# Mutating a nanobody against a Bacillaceae DUF1797 family protein

The nanobody covered a surface of β-strands and adjoining loops on its target, a DUF1797 family protein from Bacillaceae. This surface was rich in aspartates, interspersed with asparagines, tyrosines and aliphatic side chains. All structures and binding effects described here were computed, not measured.

Target sequence: MNEIKELLSRALKTNKEIIKGQEFSVEAQLKGTDDYINLYANDVVVAVYDADDQDLNVISYDYKKEIKFFGECLEEEGMEVYIDEGLMD

Starting nanobody: QVQLQESGGGLVQPGGSLRLSCAASGFTFSKYFMYWVRQAPEKGLEWVSTITKSGSNTYYKDSVKGRFTVSRDNAKNTLYLQMNSLKPEDAAQYYCATFVRIGGINSKYRGQGTQVTVSS

Residues were numbered sequentially along each chain, rather than by an antibody convention. The binder's three variable loops (CDR1, CDR2 and CDR3) and part of its framework met the target. Each mutant was built from, and compared with, the best design so far, initially the starting nanobody.

## Mutant 1

Changing threonine 52 to lysine in CDR2 was predicted to be damaging. Thr52 had only grazed target Asp34, and the mutant could not be placed reliably. A nearby acid was evidently not enough to favor lysine, perhaps because space was limited.

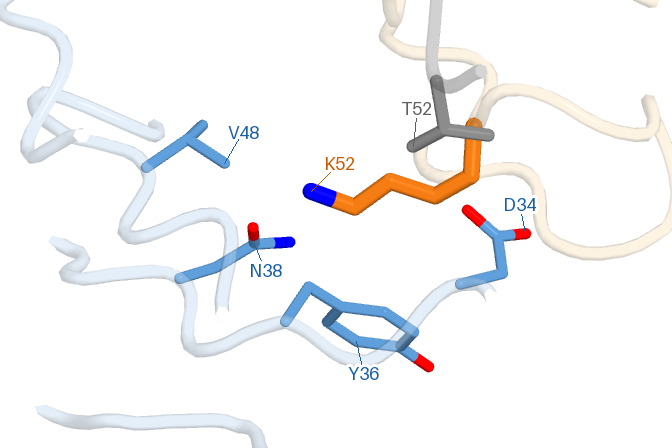
Threonine 52 (gray) to lysine (orange), with target Asp34, Tyr36, Asn38 and Val48 in blue. Each close-up shows one of several predicted models, with close polar atoms joined by dashes; the description keeps to bonds found in a majority of the models.

## Mutant 2

Predicted affinity fell on mutating arginine 101 to serine in CDR3. Arg101 had formed a salt bridge with target Asp55, hydrogen-bonded to the Asp53 backbone and rested against Tyr82. Short, neutral serine probably could not replace these interactions.

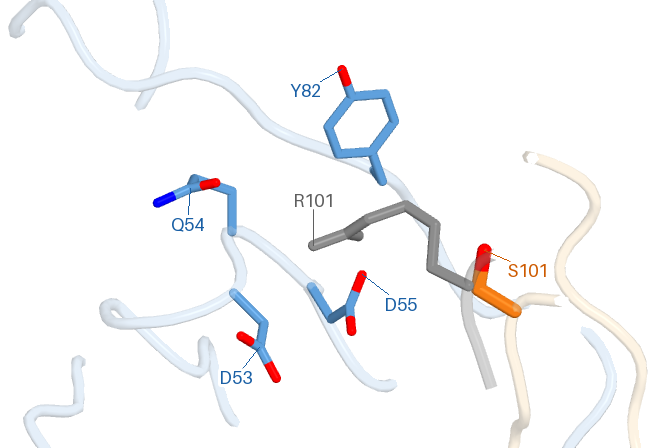
Arginine 101 to serine, with target Asp53, Asp55 and Tyr82.

## Mutant 3

Mutating lysine 53 to tyrosine in CDR2 was expected to reduce affinity. Lys53 had formed salt bridges with target Asp50 and Asp53. The tyrosine's placement was uncertain, but it carried no charge to complement these acids.

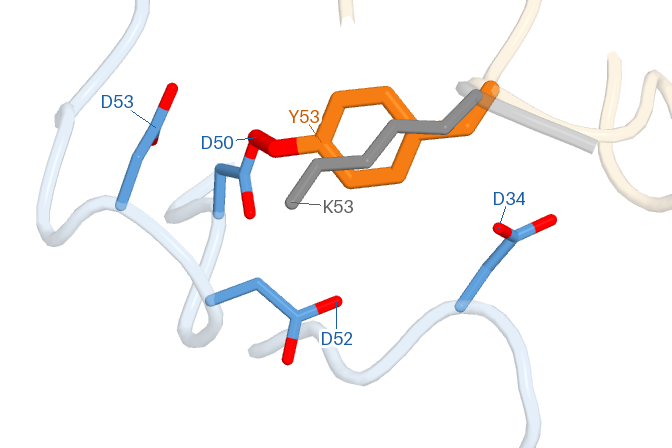
Lysine 53 to tyrosine, with target Asp50, Asp52 and Asp53.

## Mutant 4

Serine 56 to asparagine in CDR2 was predicted to be tolerated, but brought no gain and was not kept. Ser56 had hydrogen-bonded to target Asp34. Asparagine can also donate hydrogen bonds, although no dependable model showed it doing so.

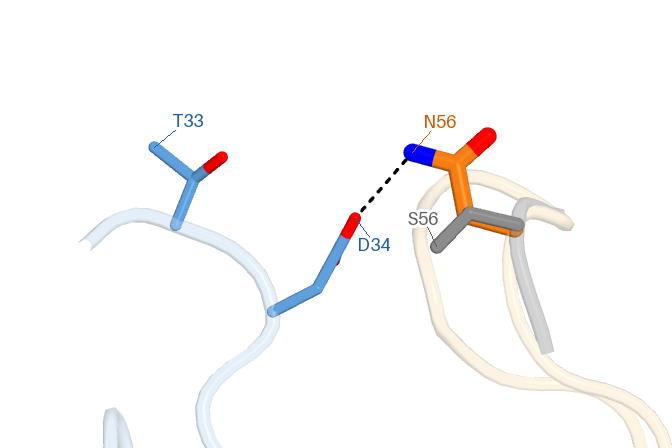
Serine 56 to asparagine, with target Thr33 and Asp34.

## Mutant 5

Together, tyrosine 35 to phenylalanine, lysine 53 to proline and serine 56 to aspartate lowered predicted affinity. Tyr35 in CDR1 had hydrogen-bonded to target Asn57 and lain against Leu87. The mutant lacked that hydroxyl and the Lys53 charge, and put an acid near target Asp34. Any of these could have contributed.

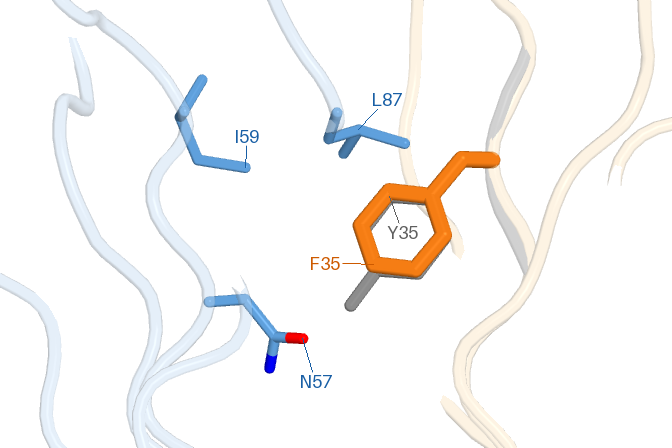
Tyrosine 35 to phenylalanine, overlaid on the earlier pose, with target Asn57, Ile59 and Leu87.

## Mutant 6

Combining phenylalanine 33 to asparagine, lysine 53 to glutamine and asparagine 57 to histidine was predicted to be damaging. Phe33 in CDR1 had covered target Val48 and Asp50, whereas binder Asn57 in CDR2 only brushed target Asp34 and Tyr36. Losing the ring or the lysine's charge was a plausible cause, though neither was isolated.

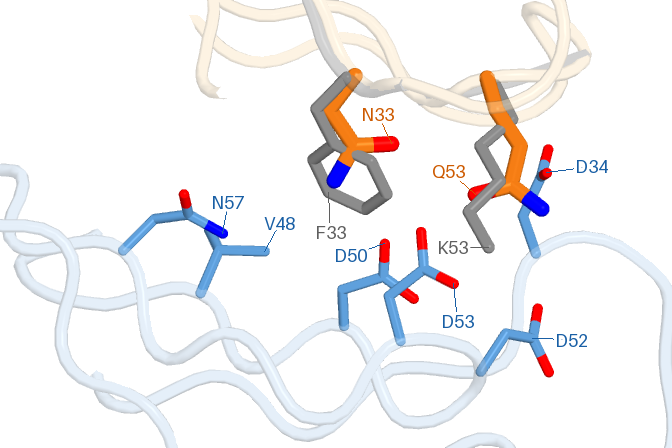
Lysine 53 to glutamine and phenylalanine 33 to asparagine, overlaid on the earlier pose, with target Val48, Asp50 and Asp53.

## Mutant 7

Phenylalanine 33 to proline alone was expected to reduce affinity. No reliable complex emerged, but proline probably could not span target Val48 and Asp50 as the aromatic ring had, and might have distorted the binder's backbone.

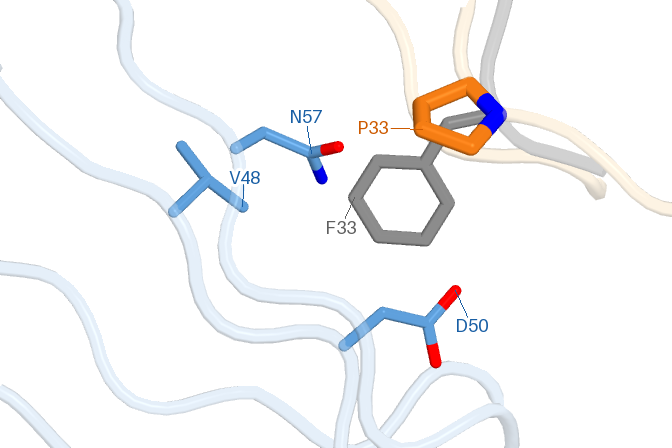
Phenylalanine 33 to proline, with target Val48, Asp50 and Asn57.

## Mutant 8

Lysine 108 to leucine in CDR3 left predicted affinity about unchanged and was not retained. Lys108 had lain against target Gly86 and hydrogen-bonded to its backbone, while leucine merely skimmed target Leu87. Binder Trp47 gained contact with target Val44 as binder Tyr35 lost its packing against Leu87, so gains and losses may have balanced.

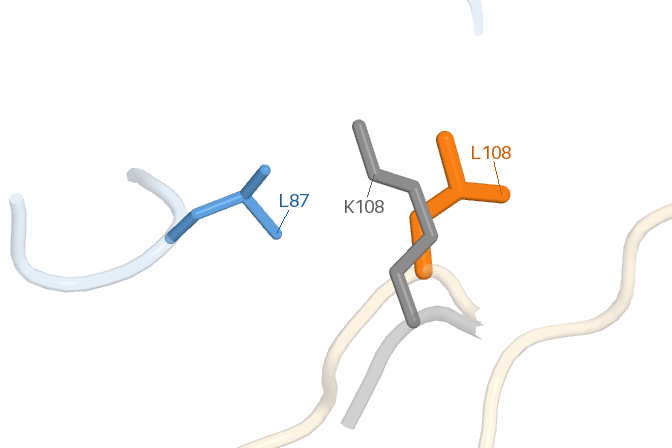
Lysine 108 to leucine near target Leu87, with the old binder overlaid on the new pose.

## Mutant 9

With tyrosine 35 to isoleucine, serine 54 to aspartate and asparagine 106 to isoleucine, predicted affinity fell. The original residues had hydrogen-bonded to target Asn57, Asp34 and Asp84, respectively. Isoleucine side chains cannot form such bonds, and the new aspartate may have repelled Asp34, but these effects were not separable.

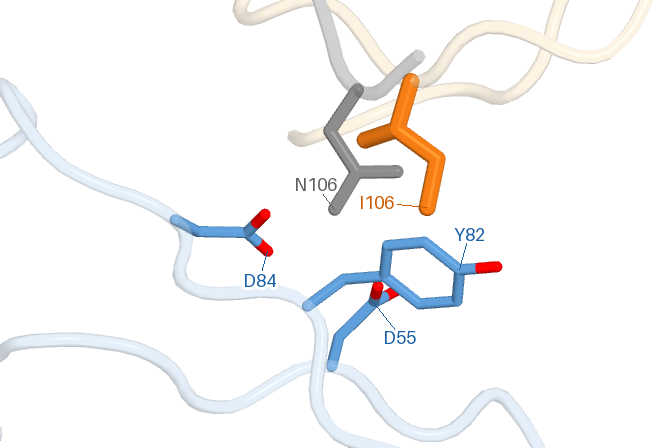
Asparagine 106 to isoleucine, overlaid on the earlier pose, with target Asp55, Tyr82 and Asp84.

## Mutant 10

Tyrosine 35 to leucine was predicted to be damaging. Leucine's contacts remained unresolved, but the result suggested that hydrophobicity alone could not replace a ring that reached target Leu87 and a hydrogen bond to target Asn57.

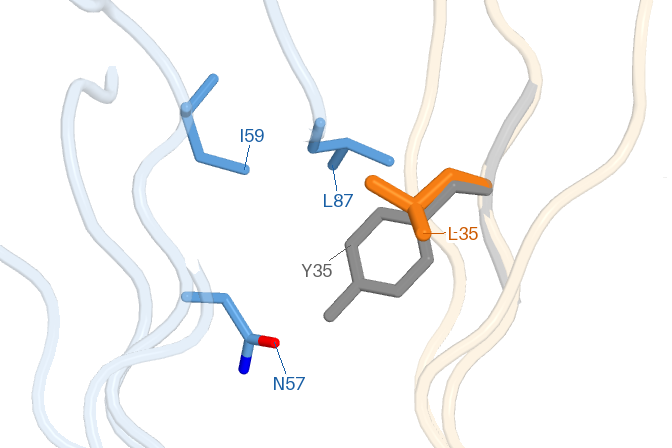
Tyrosine 35 to leucine, overlaid on the earlier pose, with target Asn57, Ile59 and Leu87.

## Mutant 11

Changing arginine 101 to tyrosine lowered predicted affinity. Tyrosine might still have reached target Tyr82, but could not form the salt bridge to Asp55. Bulk thus appeared to be no substitute for charge.

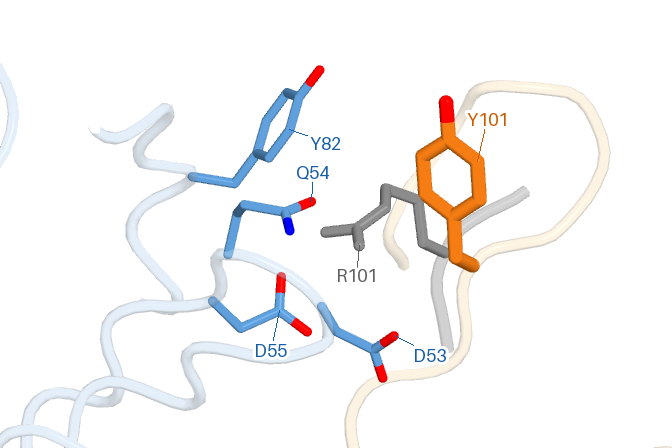
Arginine 101 to tyrosine, overlaid on the earlier pose, with target Asp53, Asp55 and Tyr82.

## Mutant 12

Threonine 50 to lysine, threonine 52 to arginine and arginine 101 to histidine were jointly expected to reduce affinity. The CDR2 threonines had lightly touched target Ile59 and Asp34, respectively. Long replacements may have crowded the interface, while mostly neutral histidine probably paired poorly with target Asp55.

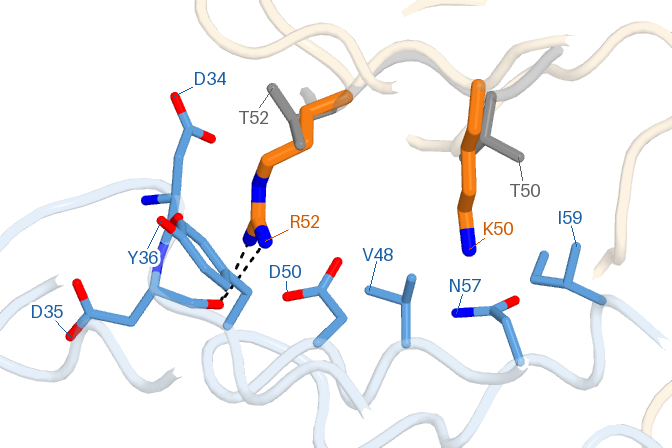
Threonine 52 to arginine and threonine 50 to lysine, with target Asp34, Tyr36 and Ile59.

## Mutant 13

A mutant carrying tyrosine 35 to serine, asparagine 57 to tyrosine and tyrosine 59 to asparagine had lower predicted affinity. Tyr59 in CDR2 had hydrogen-bonded to target Asn38 and lain across Asn38, Val45 and Val48. Shrinking both original tyrosines plausibly cost packing, although the new tyrosine's effect was unknown.

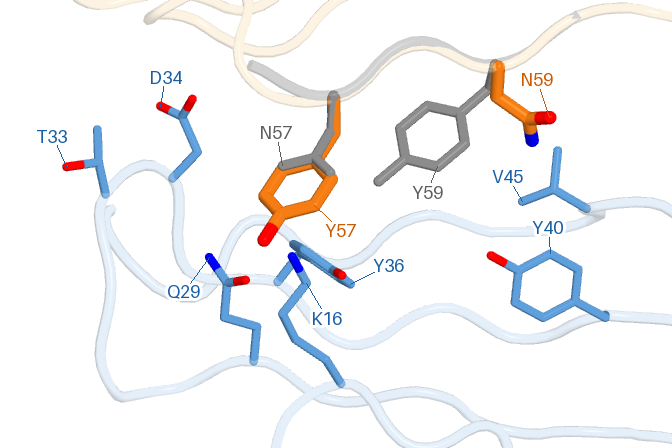
Tyrosine 59 to asparagine and asparagine 57 to tyrosine, overlaid on the earlier pose, with target Tyr36, Tyr40 and Val45.

## Mutant 14

Arginine 101 to glutamate was predicted to be damaging. Reversing the charge presumably turned attraction to target Asp55 into repulsion. Like serine and tyrosine before it, glutamate pointed to the value of arginine's positive charge.

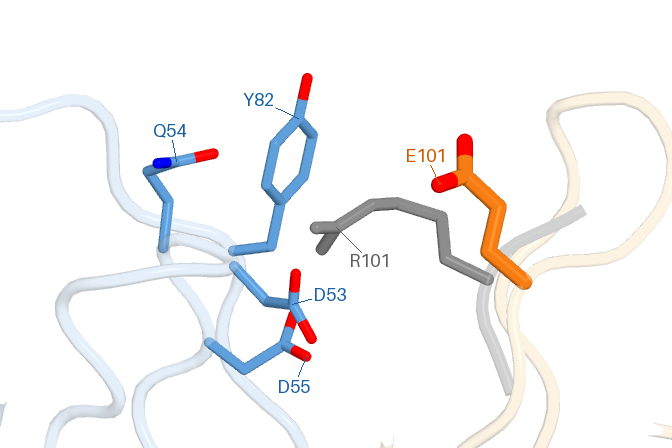
Arginine 101 to glutamate, overlaid on the earlier pose, with target Asp53, Asp55 and Tyr82.

## Mutant 15

In CDR3, phenylalanine 99 to arginine, asparagine 106 to phenylalanine and serine 107 to tyrosine were together predicted to be advantageous. This mutant became the best design so far.

Arg99 preserved packing against target Asp84 and Leu87 and added a hydrogen bond to target Asn57. Phe106 exchanged the hydrogen bond to target Asp84 for broad contact with Asp55, Tyr82, Ile83 and Asp84. Position 107 had no consistent contact before or after, and binder Lys108 newly reached target Leu87. Wider packing and added positive charge near an acidic surface could both have helped, but no single mutation could be credited.

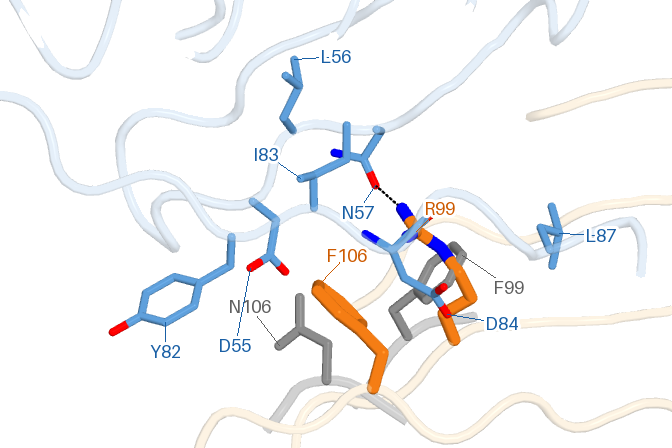
Phenylalanine 99 to arginine and asparagine 106 to phenylalanine, with target Asn57, Tyr82, Ile83 and Asp84.

## Mutant 16

Lysine 53 to arginine was expected to reduce affinity. Arginine kept the salt bridge to target Asp50 but paired with Asp52 instead of Asp53, and binder Trp47 in the framework lost contact with target Met88. Since the charge was conserved, side-chain geometry apparently mattered too.

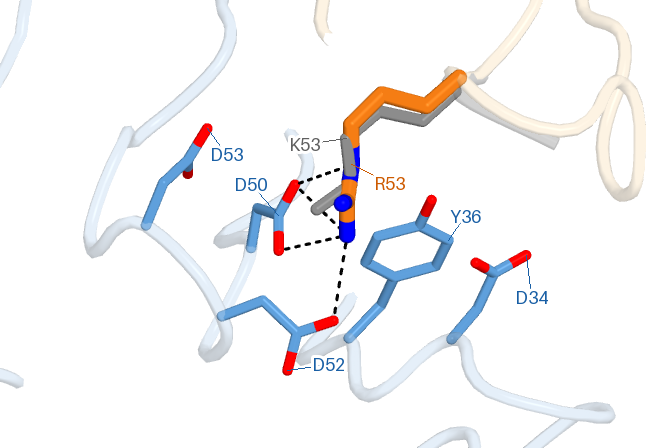
Lysine 53 to arginine, with target Asp50, Asp52 and Asp53.

## Mutant 17

With lysine 53 to phenylalanine, tyrosine 59 to isoleucine and phenylalanine 106 to leucine, predicted affinity fell sharply. The binder could not be positioned with confidence. It had lost the Lys53 charge, the ring covering target Val45, Val48 and Ile59, and the ring beside target Tyr82, losses that may have compounded.

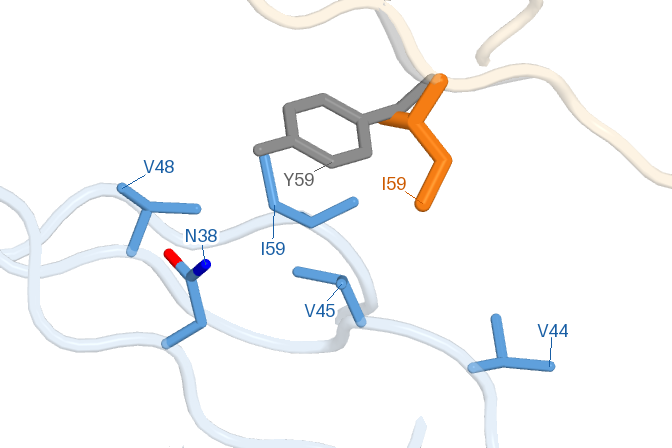
Tyrosine 59 to isoleucine, overlaid on the earlier pose, with target Val45, Val48 and Ile59.

## Mutant 18

Combining asparagine 57 to threonine, isoleucine 102 to serine and phenylalanine 106 to leucine was predicted to be severely damaging. In the best design so far, binder Asn57 hydrogen-bonded to target Gln29, while Ile102 in CDR3 made no lasting contact. Leu106 was shared with the preceding mutant, which suggested, without establishing, that the aromatic ring mattered.

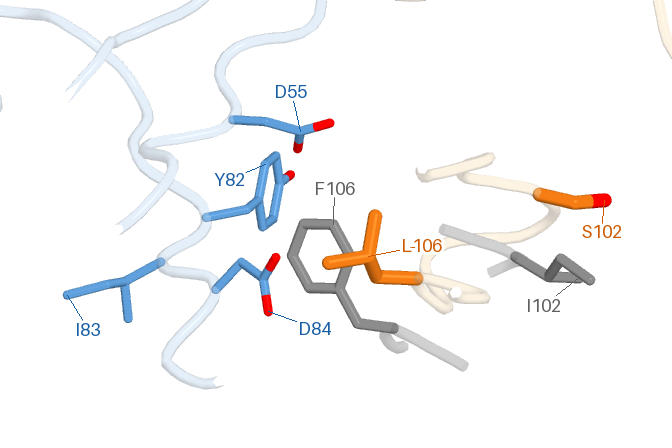
Phenylalanine 106 to leucine and isoleucine 102 to serine, with target Asp55, Tyr82, Ile83 and Asp84.

## Mutant 19

Lysine 108 to serine was expected to enhance affinity greatly, and was kept. Serine gave up the contacts with target Gly86, including the backbone hydrogen bond, and only grazed Leu87. Binder Trp47, Ser56 and Asn57 gained packing against target Val45, Asp34 and Tyr36, respectively, while binder Val37 and Trp47 lost contact with target Met88.

The local contacts did not explain the gain. A small side chain may have let the binder settle differently, which would fit the neutral result for bulkier leucine, although that was tested in the starting nanobody.

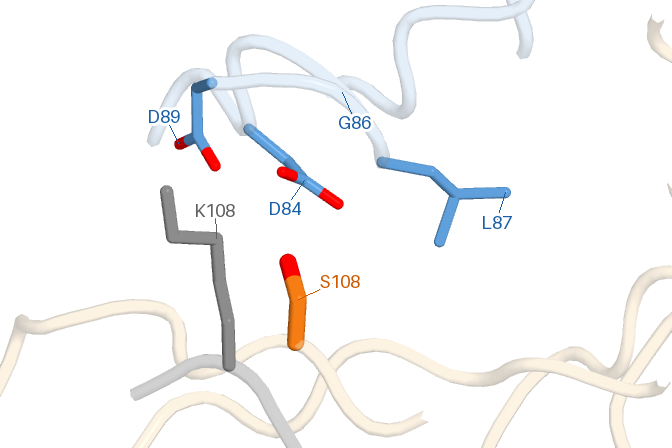
Lysine 108 to serine, with target Asp84, Gly86, Leu87 and Asp89.

## Final design and target preferences

Mutant 19 was the best overall, with predicted affinity far above that of the starting nanobody. It carried phenylalanine 99 to arginine, asparagine 106 to phenylalanine, serine 107 to tyrosine and lysine 108 to serine, and its interface was modelled with confidence.

Final sequence: QVQLQESGGGLVQPGGSLRLSCAASGFTFSKYFMYWVRQAPEKGLEWVSTITKSGSNTYYKDSVKGRFTVSRDNAKNTLYLQMNSLKPEDAAQYYCATRVRIGGIFYSYRGQGTQVTVSS

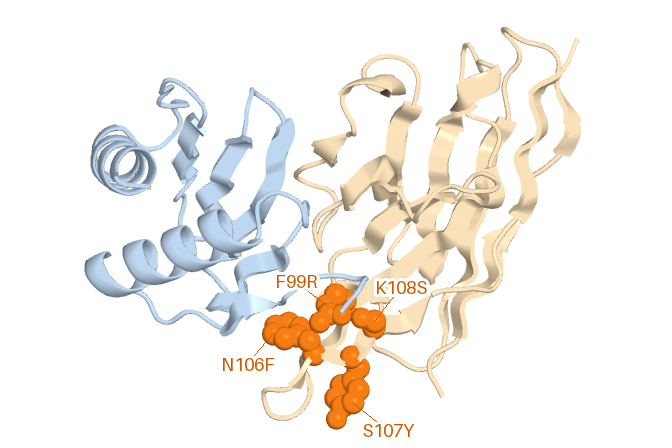
The final complex, with the target in pale blue, the binder in pale orange and the mutated side chains as orange spheres.

The predictions favored precisely placed positive charges. In the final model, binder Lys53 paired with target Asp50 and Asp53, Arg101 with Asp55, and Arg99 with Asp84. They also favored aromatic rings over the strands: binder Phe33 against target Tyr36, Val48 and Asn57, Tyr59 against Asn38, Val45 and Val48, and Phe106 against Asp55 and Tyr82 through Asp84. Positions 59, 99 and 106, however, were only mutated alongside others.

Small polar residues suited binder position 108 and remained at 50, 52, 54 and 56, with Ser54 hydrogen-bonding to target Asp34. Tyrosine was preferred to leucine at binder position 35, although it was not among the final contacts. The predictions argued against replacing Arg101 or Lys53, even with arginine at 53, and against proline at 33 or a long basic residue at 52. More tentatively, they disfavored acids facing target Asp34 and aliphatic replacements for the rings at 59 and 106.